# A minibinder at the strand edge of a DJ-1/PfpI domain

The starting design is a 69-residue minibinder that lays its second strand along a strand of its target, a DJ-1/PfpI domain-containing protein.

Target sequence: MATAHVYLAPGFEEVEFVSIVDVLRRGGVFVSTIALDDELAVEGAHGIVIRADLPFSAVDGELADAIVLPGGGPGTQALAASAGLADRLRVHLAAGRRLAAVCAAPTVLARAGVLDGKAATCFPGCEPVLAEHGATVSTYQVVTDGLVTTSRAAGTSGLFALEVLRLLAGDARALEVGRAMLYL

Starting design: MSENTVLVNVILNVTTDGVRMVALVQIEIDVDDIEQSLEDARKALAEELGVSPDTVSLPSPEQIRERLQ

Predicted complex (target, then binder):
């Protein structure tokens, strides 16, 4: 049973967050949604409030098979401001666990120092941050280089989530979910 | 002349130097010649992307046939 921690920050992009959680859960991944503090009711960039499963501290010292970061302009700023999250990203990568981010959130990976020497993509306009931190910037919809998967925007979040599902649960499960949701 | 064509959404996979790049693309399939339609799409996509056709992966003819039924 693969596990994922999906972070839910104030100002998160609603399509990205929901696409990630919904696709992974359809695929049988055990997903915990993690707030950035003790407040579990989190308002997205477009006014949708979602209740996280767990507060930030509830998973201290825990390793998931993947950490997944939705974007959003304000959401990415909130993720970037969390030194605790940056540490978790580094600890997970060092432990051989997967990191994934979409939209502006790949800049959080870049600033945490986990994109050096890797191909990655992001929301248009965020590329300089990735390049400054040693990434090779791509414009493909979803890019996987080793343990890191990145994607571009709300409109690519379905394919992004299917790629993360494929890496966690295998090709057949990801294709099954993609067909069931009519992405394929 | 083929007048029996459909548009199909497929996952395009390009892998180079260990980096996997994917895109959701729409391709035109002649239901009377799925294999040729896939080969034509693979070549056209490779040209558009500036990569070798050998690096481009599309679904098999059998997978397409199943989806059209």
């Amino acid at each position: 049973m693969a596990t994922a921690h999906v972070y839910l920050a104030p100002g998160f992009e609603e399509v990205e967050f929901v696409s990630i959680v919904d696709v992974l859960r359809r695929g049988g991944v055990f997903v915990s949604t993690i707030a950035l503090d003790d407040e579990l009711a989190v308002e997205g960039a477009h006014g949708i409030v979602i209740r996280a499963d767990l507060p930030f501290s509830a998973v201290d010292g825990e390793l998931a098979d993947a950490i997944v970061l939705p974007g959003g302009g304000p959401g990415t700023q909130a993720l970037a401001a969390s030194a605790g999250l940056a540490d978790r990203l580094r600890v997970h990568l060092a432990a051989g666990r997967r990191l994934a981010a979409v939209c502006a959130a790949p800049t959080v990976l870049a600033r945490a120092g986990v994109l050096d020497g890797k191909a990655a993509t992001c929301f248009p306009g965020c590329e300089p941050v990735l390049a400054e931190h040693g990434a090779t910037v791509s414009t493909y919809q979803v890019v996987t280089d080793g343990l890191v998967t990145t994607s571009r925007a709300a409109g690519t979040s379905g394919l992004f989530a299917l790629e993360v599902l494929r890496l966690l649960a295998g090709d057949a499960r990801a294709l099954e979910v993609g067909r069931a949701m009519l992405y394929l | 002349m083929s007048e029996n064509t459909v548009l199909v959404n497929v996952i395009l996979n390009v892998t180079t130097d260990g980096v996997r790049m994917v895109a959701l693309v729409q391709i035109e399939i002649d239901v009377d010649d799925i294999e040729q339609s896939l080969e034509d799409a693979r070549k056209a996509l490779a040209e558009e992307l500036g990569v070798s056709p050998d690096t481009v992966s599309l679904p098999s003819p059998e997978q397409i046939r199943e989806r059209l039924q």

Binder residues R20, V22 and L24 use their backbones to hydrogen-bond with target T144, V142 and Q141. On one side of this pairing, binder V19 meets target A119 and D145, while binder M21 and L49 rest against Y140. On the other, the binder's first strand and second helix reach target L159, R179 and L184.

All structures and effects described here are computed, and none has been confirmed by experiment.

## The paired strand and its neighbours

The first step, M21->E in the binder's second strand, is predicted to be helpful. Glutamate keeps methionine's contacts with target Y140 and V143 and adds a hydrogen bond to S138. Binder V22 also gains a backbone bond to Q141, although L49 leaves Y140. The site seems to suit a hydrocarbon stem with a polar tip, and E21 is carried forward.

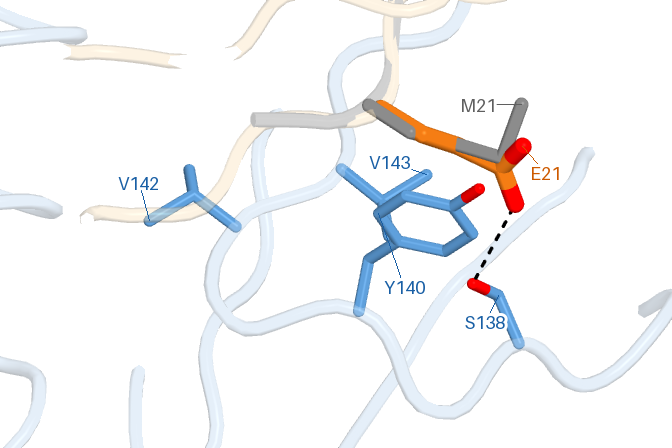
M21->E beside target S138, Y140, V142 and V143, with the old side chain gray, the new one orange and target residues blue. Dashes in these pictures mark polar contacts in a single prediction; the text goes by what most predictions agree on, which may be fewer bonds.

With I11->Y/E66->A, predicted affinity is lower than for the best design so far. Tyrosine on the first strand touches target L159 and L184, as isoleucine does, but alanine on the second helix cannot keep the salt bridge to target R179. The lost charge pair or the bulkier ring could be responsible, and neither swap is kept.

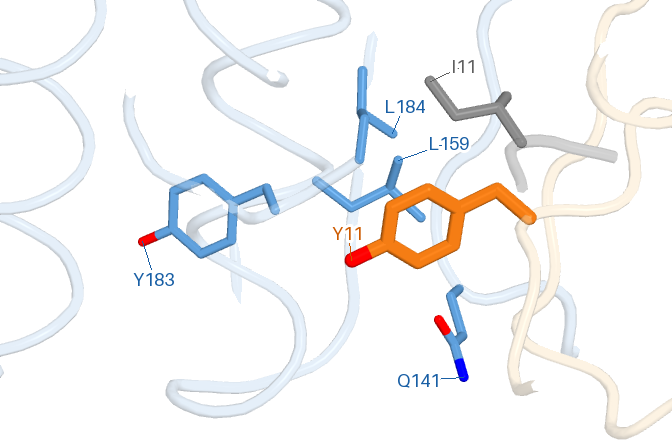
I11->Y among target Q141, L159, Y183 and L184.

V19->R, early in the paired strand, is predicted to weaken binding greatly. Arginine still lies against target A119 and D145 and even forms a salt bridge with the latter, so the contacts do not explain the loss. Valine's compact, strand-favoring shape may matter more than complementary charge.

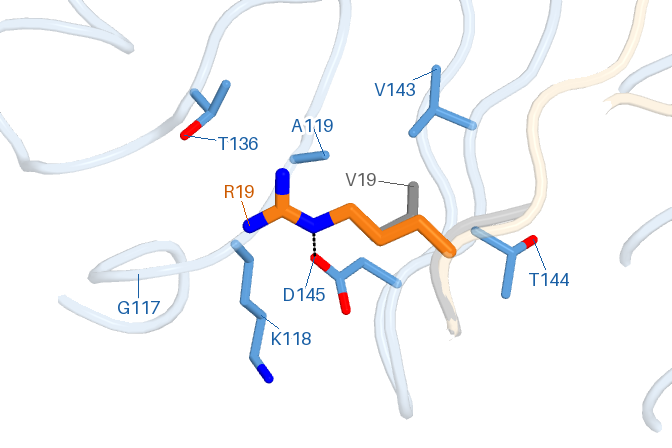
V19->R near target K118, A119, V143, T144 and D145.

The modelled interaction also gets much weaker with V19->M. Methionine retains target A119 but loses D145, and the binder's second helix gives up its contacts with R179. Since charged and neutral long chains both fare badly, shape is a plausible common cause. V19 stays.

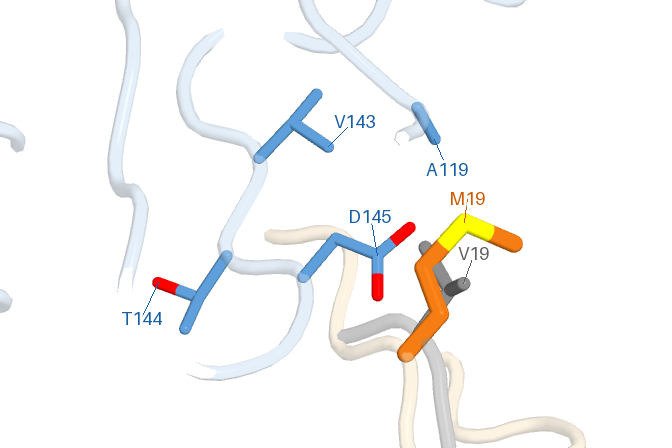
V19->M with target A119, V143, T144 and D145.

E21->I is predicted to be very harmful. Isoleucine touches target Y140 but loses V143 and the hydrogen bond to S138, and binder V22 loses its backbone bond to Q141. A branched, nonpolar residue apparently cannot replace glutamate's reach and polar end.

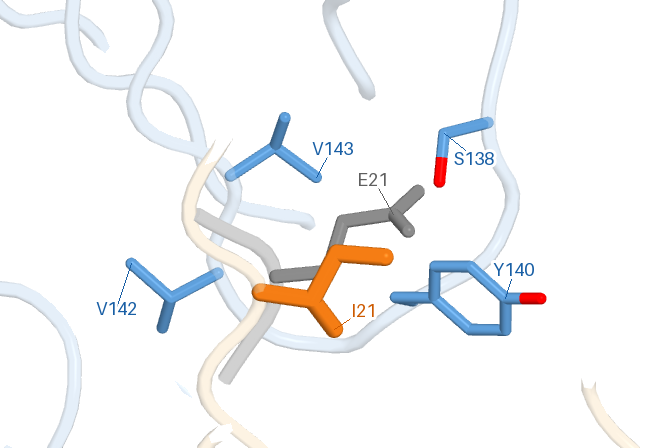
E21->I beside target S138, Y140, V142 and V143.

On the first strand, N9->L lowers predicted affinity. Asparagine only grazes target Y183 and L184, and leucine makes no lasting target contact; binder R67 also leaves R179. Such faint contacts offer little explanation, and N9 is retained.

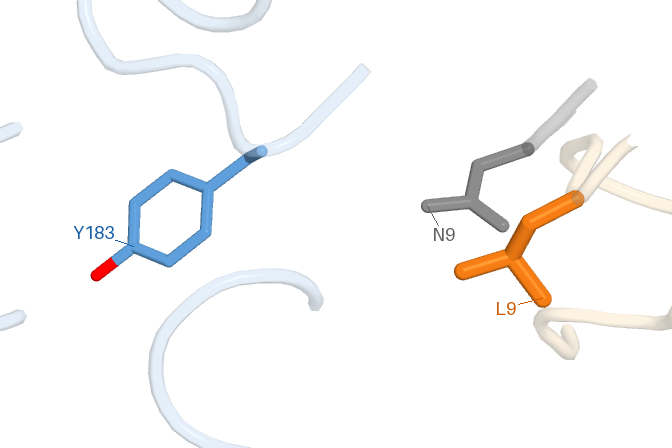
N9->L near target Y183.

## Around target Y140 and Q141

A23->Q, on the paired strand, is predicted to strengthen binding. Alanine touches only target Q141, whereas glutamine also reaches Y140 and hydrogen-bonds to the Q141 backbone. Binder L49 returns to Y140 as well. Fuller coverage of that ring may account for the gain, and Q23 joins E21 in the best design so far.

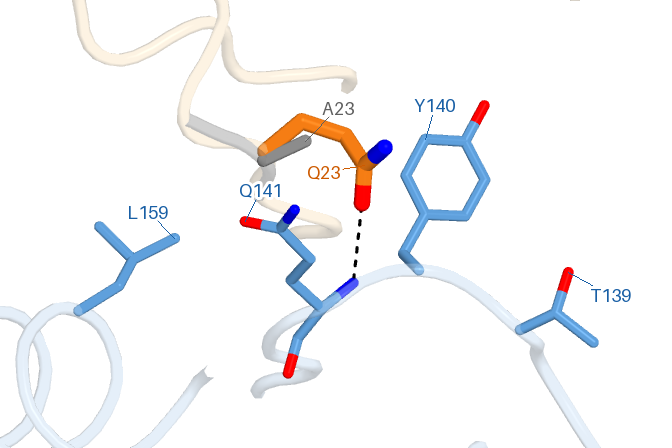
A23->Q with target T139, Y140, Q141 and L159.

The modelled interaction gets weaker with L24->F/S57->E. Phenylalanine preserves the backbone bond to target Q141 and adds contacts with L159, Y183 and L184, but neighbouring Q23 loses its hydrogen bond. Binder loop position 57 has no persistent target contact in either form. The ring may disturb the strand, though the two swaps cannot be judged separately, and both are dropped.

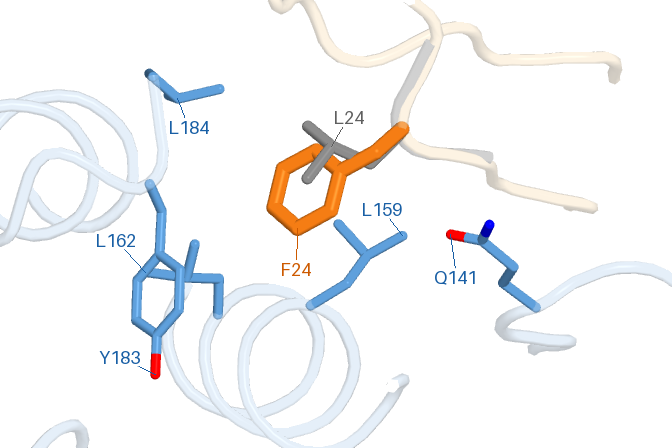
L24->F among target Q141, L159, L162, Y183 and L184.

Predicted affinity is lower after Q23->S. Serine still hydrogen-bonds to the backbone of target Q141 but no longer reaches Y140. This suggests that glutamine, which is kept, contributes through its length as well as its polarity.

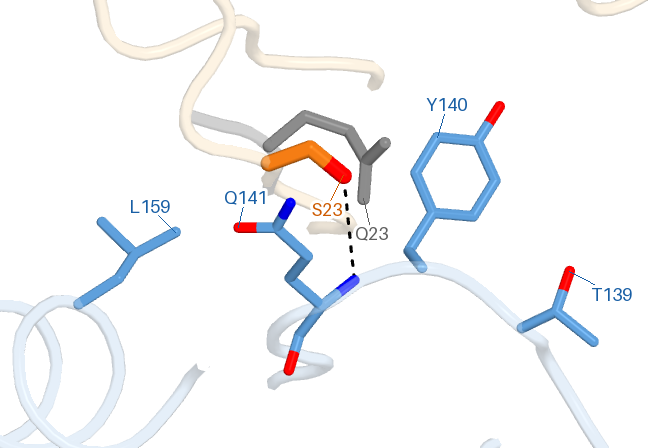
Q23->S beside target T139, Y140, Q141 and L159.

V19->N/V51->R is predicted to be very harmful. Beforehand, binder V19 sits against target A119 and D145, and loop residue V51 brushes Y140. Afterwards the binder cannot be placed reliably, so there are no new contacts to interpret. The result fits the sensitivity of position 19 without isolating it, and both valines remain.

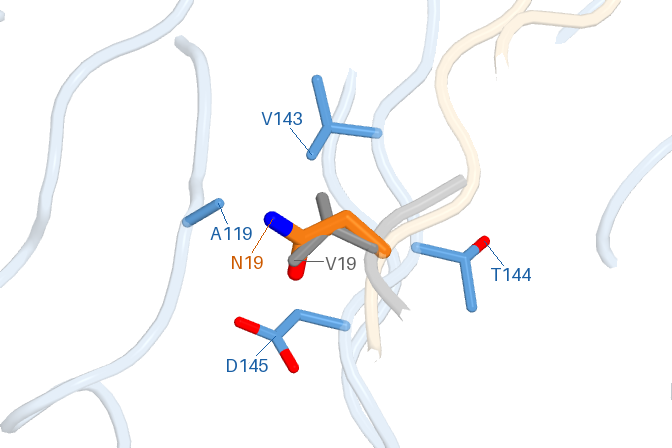
V19->N near target A119, V143, T144 and D145.

## Along both faces of the paired strand

R20->H/E21->M makes the modelled interaction much weaker. Histidine keeps the backbone bond to target T144 and hydrogen-bonds to E163 and R166. This removes arginine's like-charge encounter with R166, but also its salt bridge to E163. Methionine meanwhile forfeits the bond to target S138, and binder Q23 leaves Y140. Both swaps may contribute, and neither is adopted.

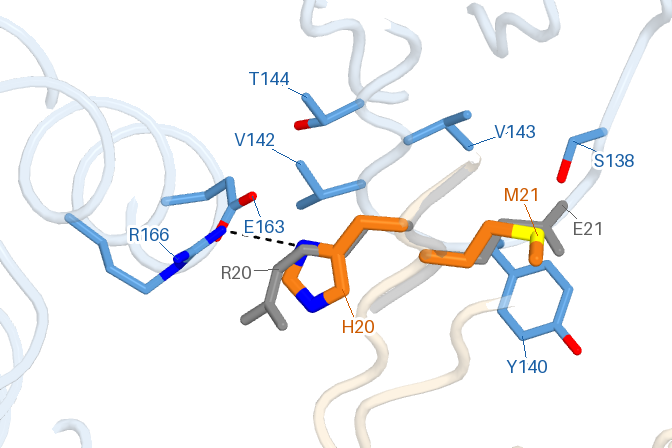
R20->H/E21->M with target S138, Y140, V143, T144, E163 and R166.

Q23->T/L24->Q is predicted to weaken binding. Threonine still touches target Y140 and Q141 but lacks glutamine's hydrogen bond. Binder position 24 loses its backbone bond and only skims Q141, L159 and Y183. This end of the strand appears to loosen, and the pair is set aside.

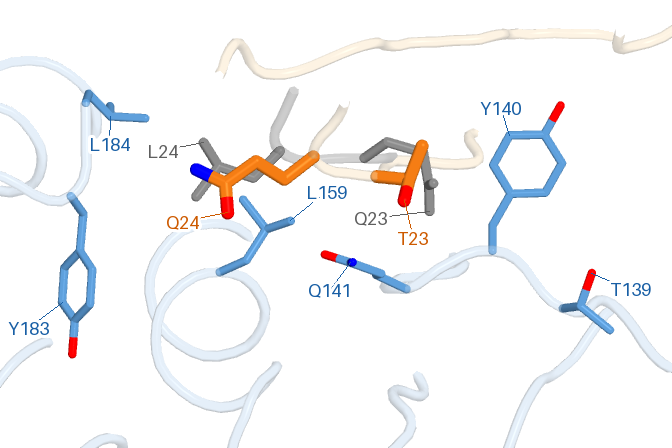
Q23->T/L24->Q beside target Y140, Q141, L159, Y183 and L184.

With R20->H/V51->F, predicted affinity is far lower. Histidine retains only the backbone bond to target T144, losing E163 and R166. Phenylalanine settles against target Y140 while binder L49 leaves it, so one contact replaces another. Both H20 variants lack the salt bridge, a possible shared cause, though neither tests histidine alone. The best design so far is unchanged.

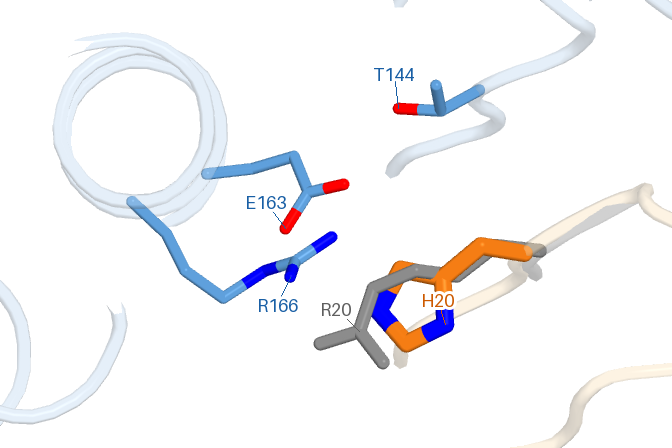
R20->H near target T144, E163 and R166.

I11->L/E21->M is predicted to weaken binding sharply. Leucine meets the same target residues as isoleucine, L159 and L184, while methionine again lacks the S138 bond and binder V22 loses L159. The first step points to M21 as part of the cause, but altered branching at position 11 may add to it. I11 and E21 stay.

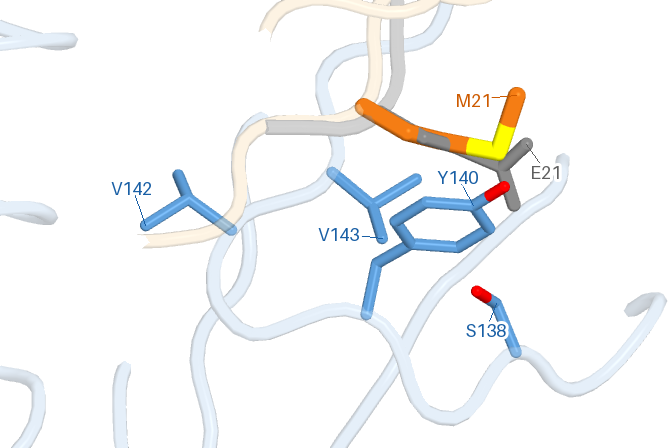
E21->M beside target S138, Y140, V142 and V143.

## Facing the target's helices

The modelled interaction gets stronger with N13->A/R67->Q. Position 13, on the binder's first strand, has no stable target contact before or after. On the second helix, glutamine keeps arginine's contacts with target R179 and L184, and binder Q63 now meets L175. Removing a positive charge beside R179 may help, although an indirect effect of alanine is also possible. Both swaps are carried forward.

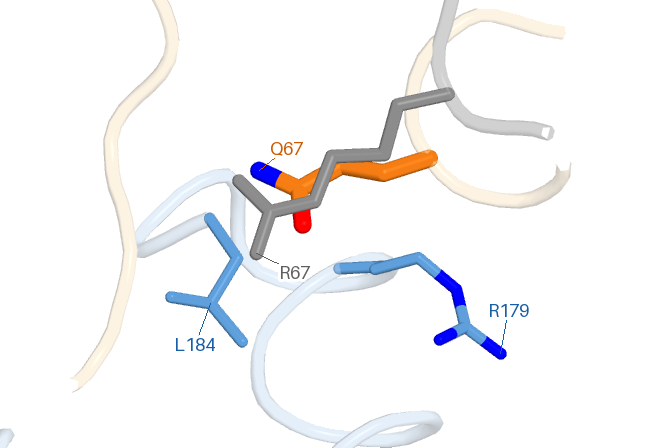
R67->Q with target R179 and L184.

V22->T is predicted to be harmless, but brings no gain. Threonine preserves the backbone bonds to target Q141 and V142 while losing valine's packing against V142 and L159. Backbone pairing seems to be the main job here, and V22 is retained.

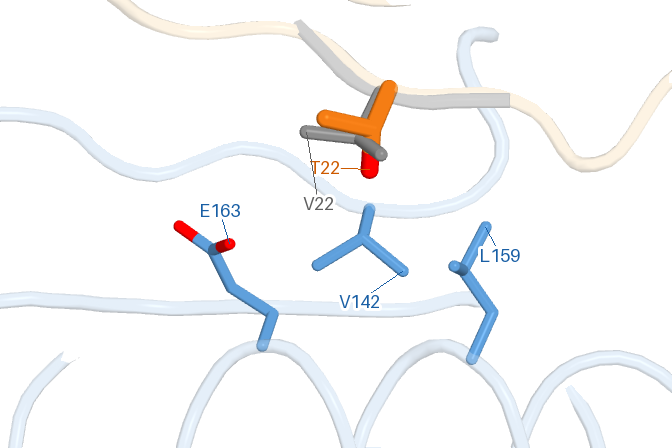
V22->T among target V142, L159 and E163.

Predicted affinity is about the same after Q63->I on the second helix. Isoleucine rests against target L175 just as glutamine does. A more hydrophobic partner offers no evident advantage, so the swap is not kept.

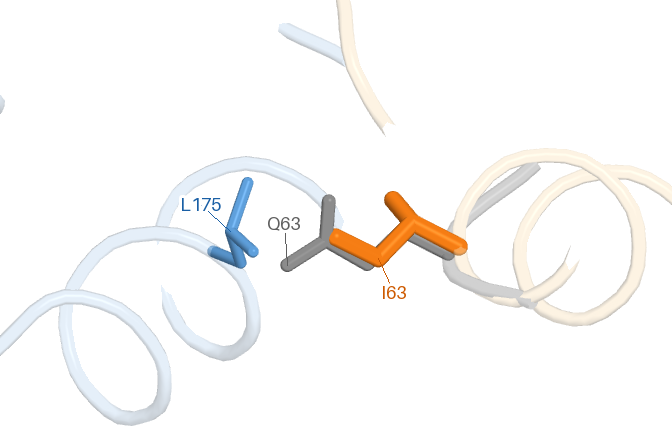
Q63->I beside target L175.

Q63->S leaves the modelled interaction essentially unchanged. The shorter serine makes only glancing contact with target L175 and R179, which suggests that packing at this position contributes little. Q63 stays.

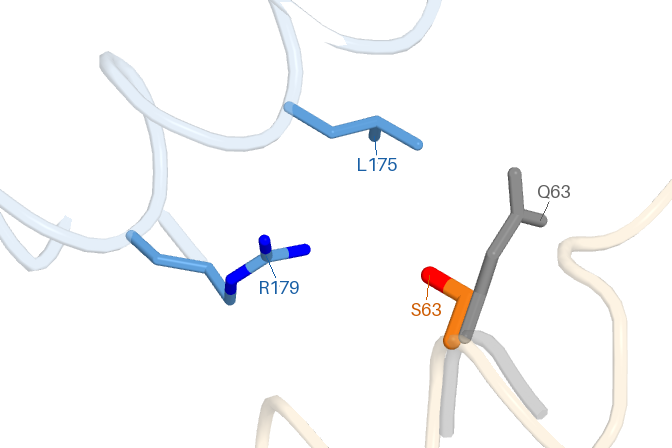
Q63->S near target L175 and R179.

## The interface as a whole

The best design overall carries N13->A/M21->E/A23->Q/R67->Q. Its predicted affinity is far higher than that of the starting design, and its interface is modelled with confidence.

Final design: MSENTVLVNVILAVTTDGVREVQLVQIEIDVDDIEQSLEDARKALAEELGVSPDTVSLPSPEQIREQLQ

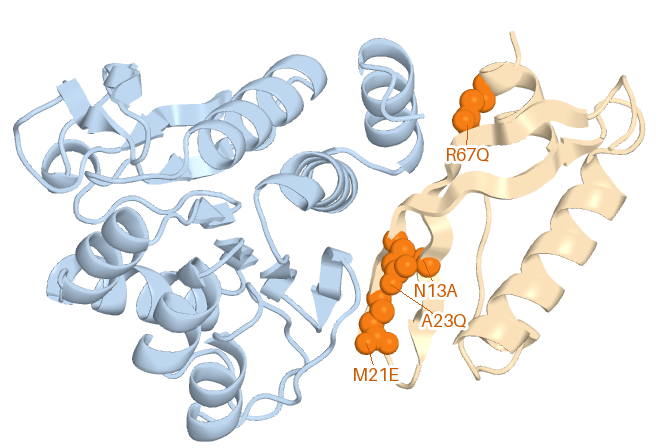
The final complex, with the target pale blue, the binder pale orange and side chains that differ from the start as orange spheres.

The predictions favor a binder strand paired with target residues 141 to 144. Along it they favor compact valine at 19 against A119 and D145, glutamate at 21 to bond with S138, and glutamine at 23 to span Y140 and Q141. Backbone bonding appears to carry position 22, where valine and threonine serve about equally. Position 63 accepts polar and nonpolar residues alike.

With less certainty, because these swaps come in pairs, the predictions favor arginine at binder position 20 opposite target E163, isoleucine at 11 against L159 and L184, leucine at 24, and acidic 66 with neutral 67 beside R179. They disfavor long side chains at 19, nonpolar replacements at 21 and short residues at 23. An added salt bridge or aromatic contact does not ensure higher predicted affinity, and the fit of the paired strand appears to come first.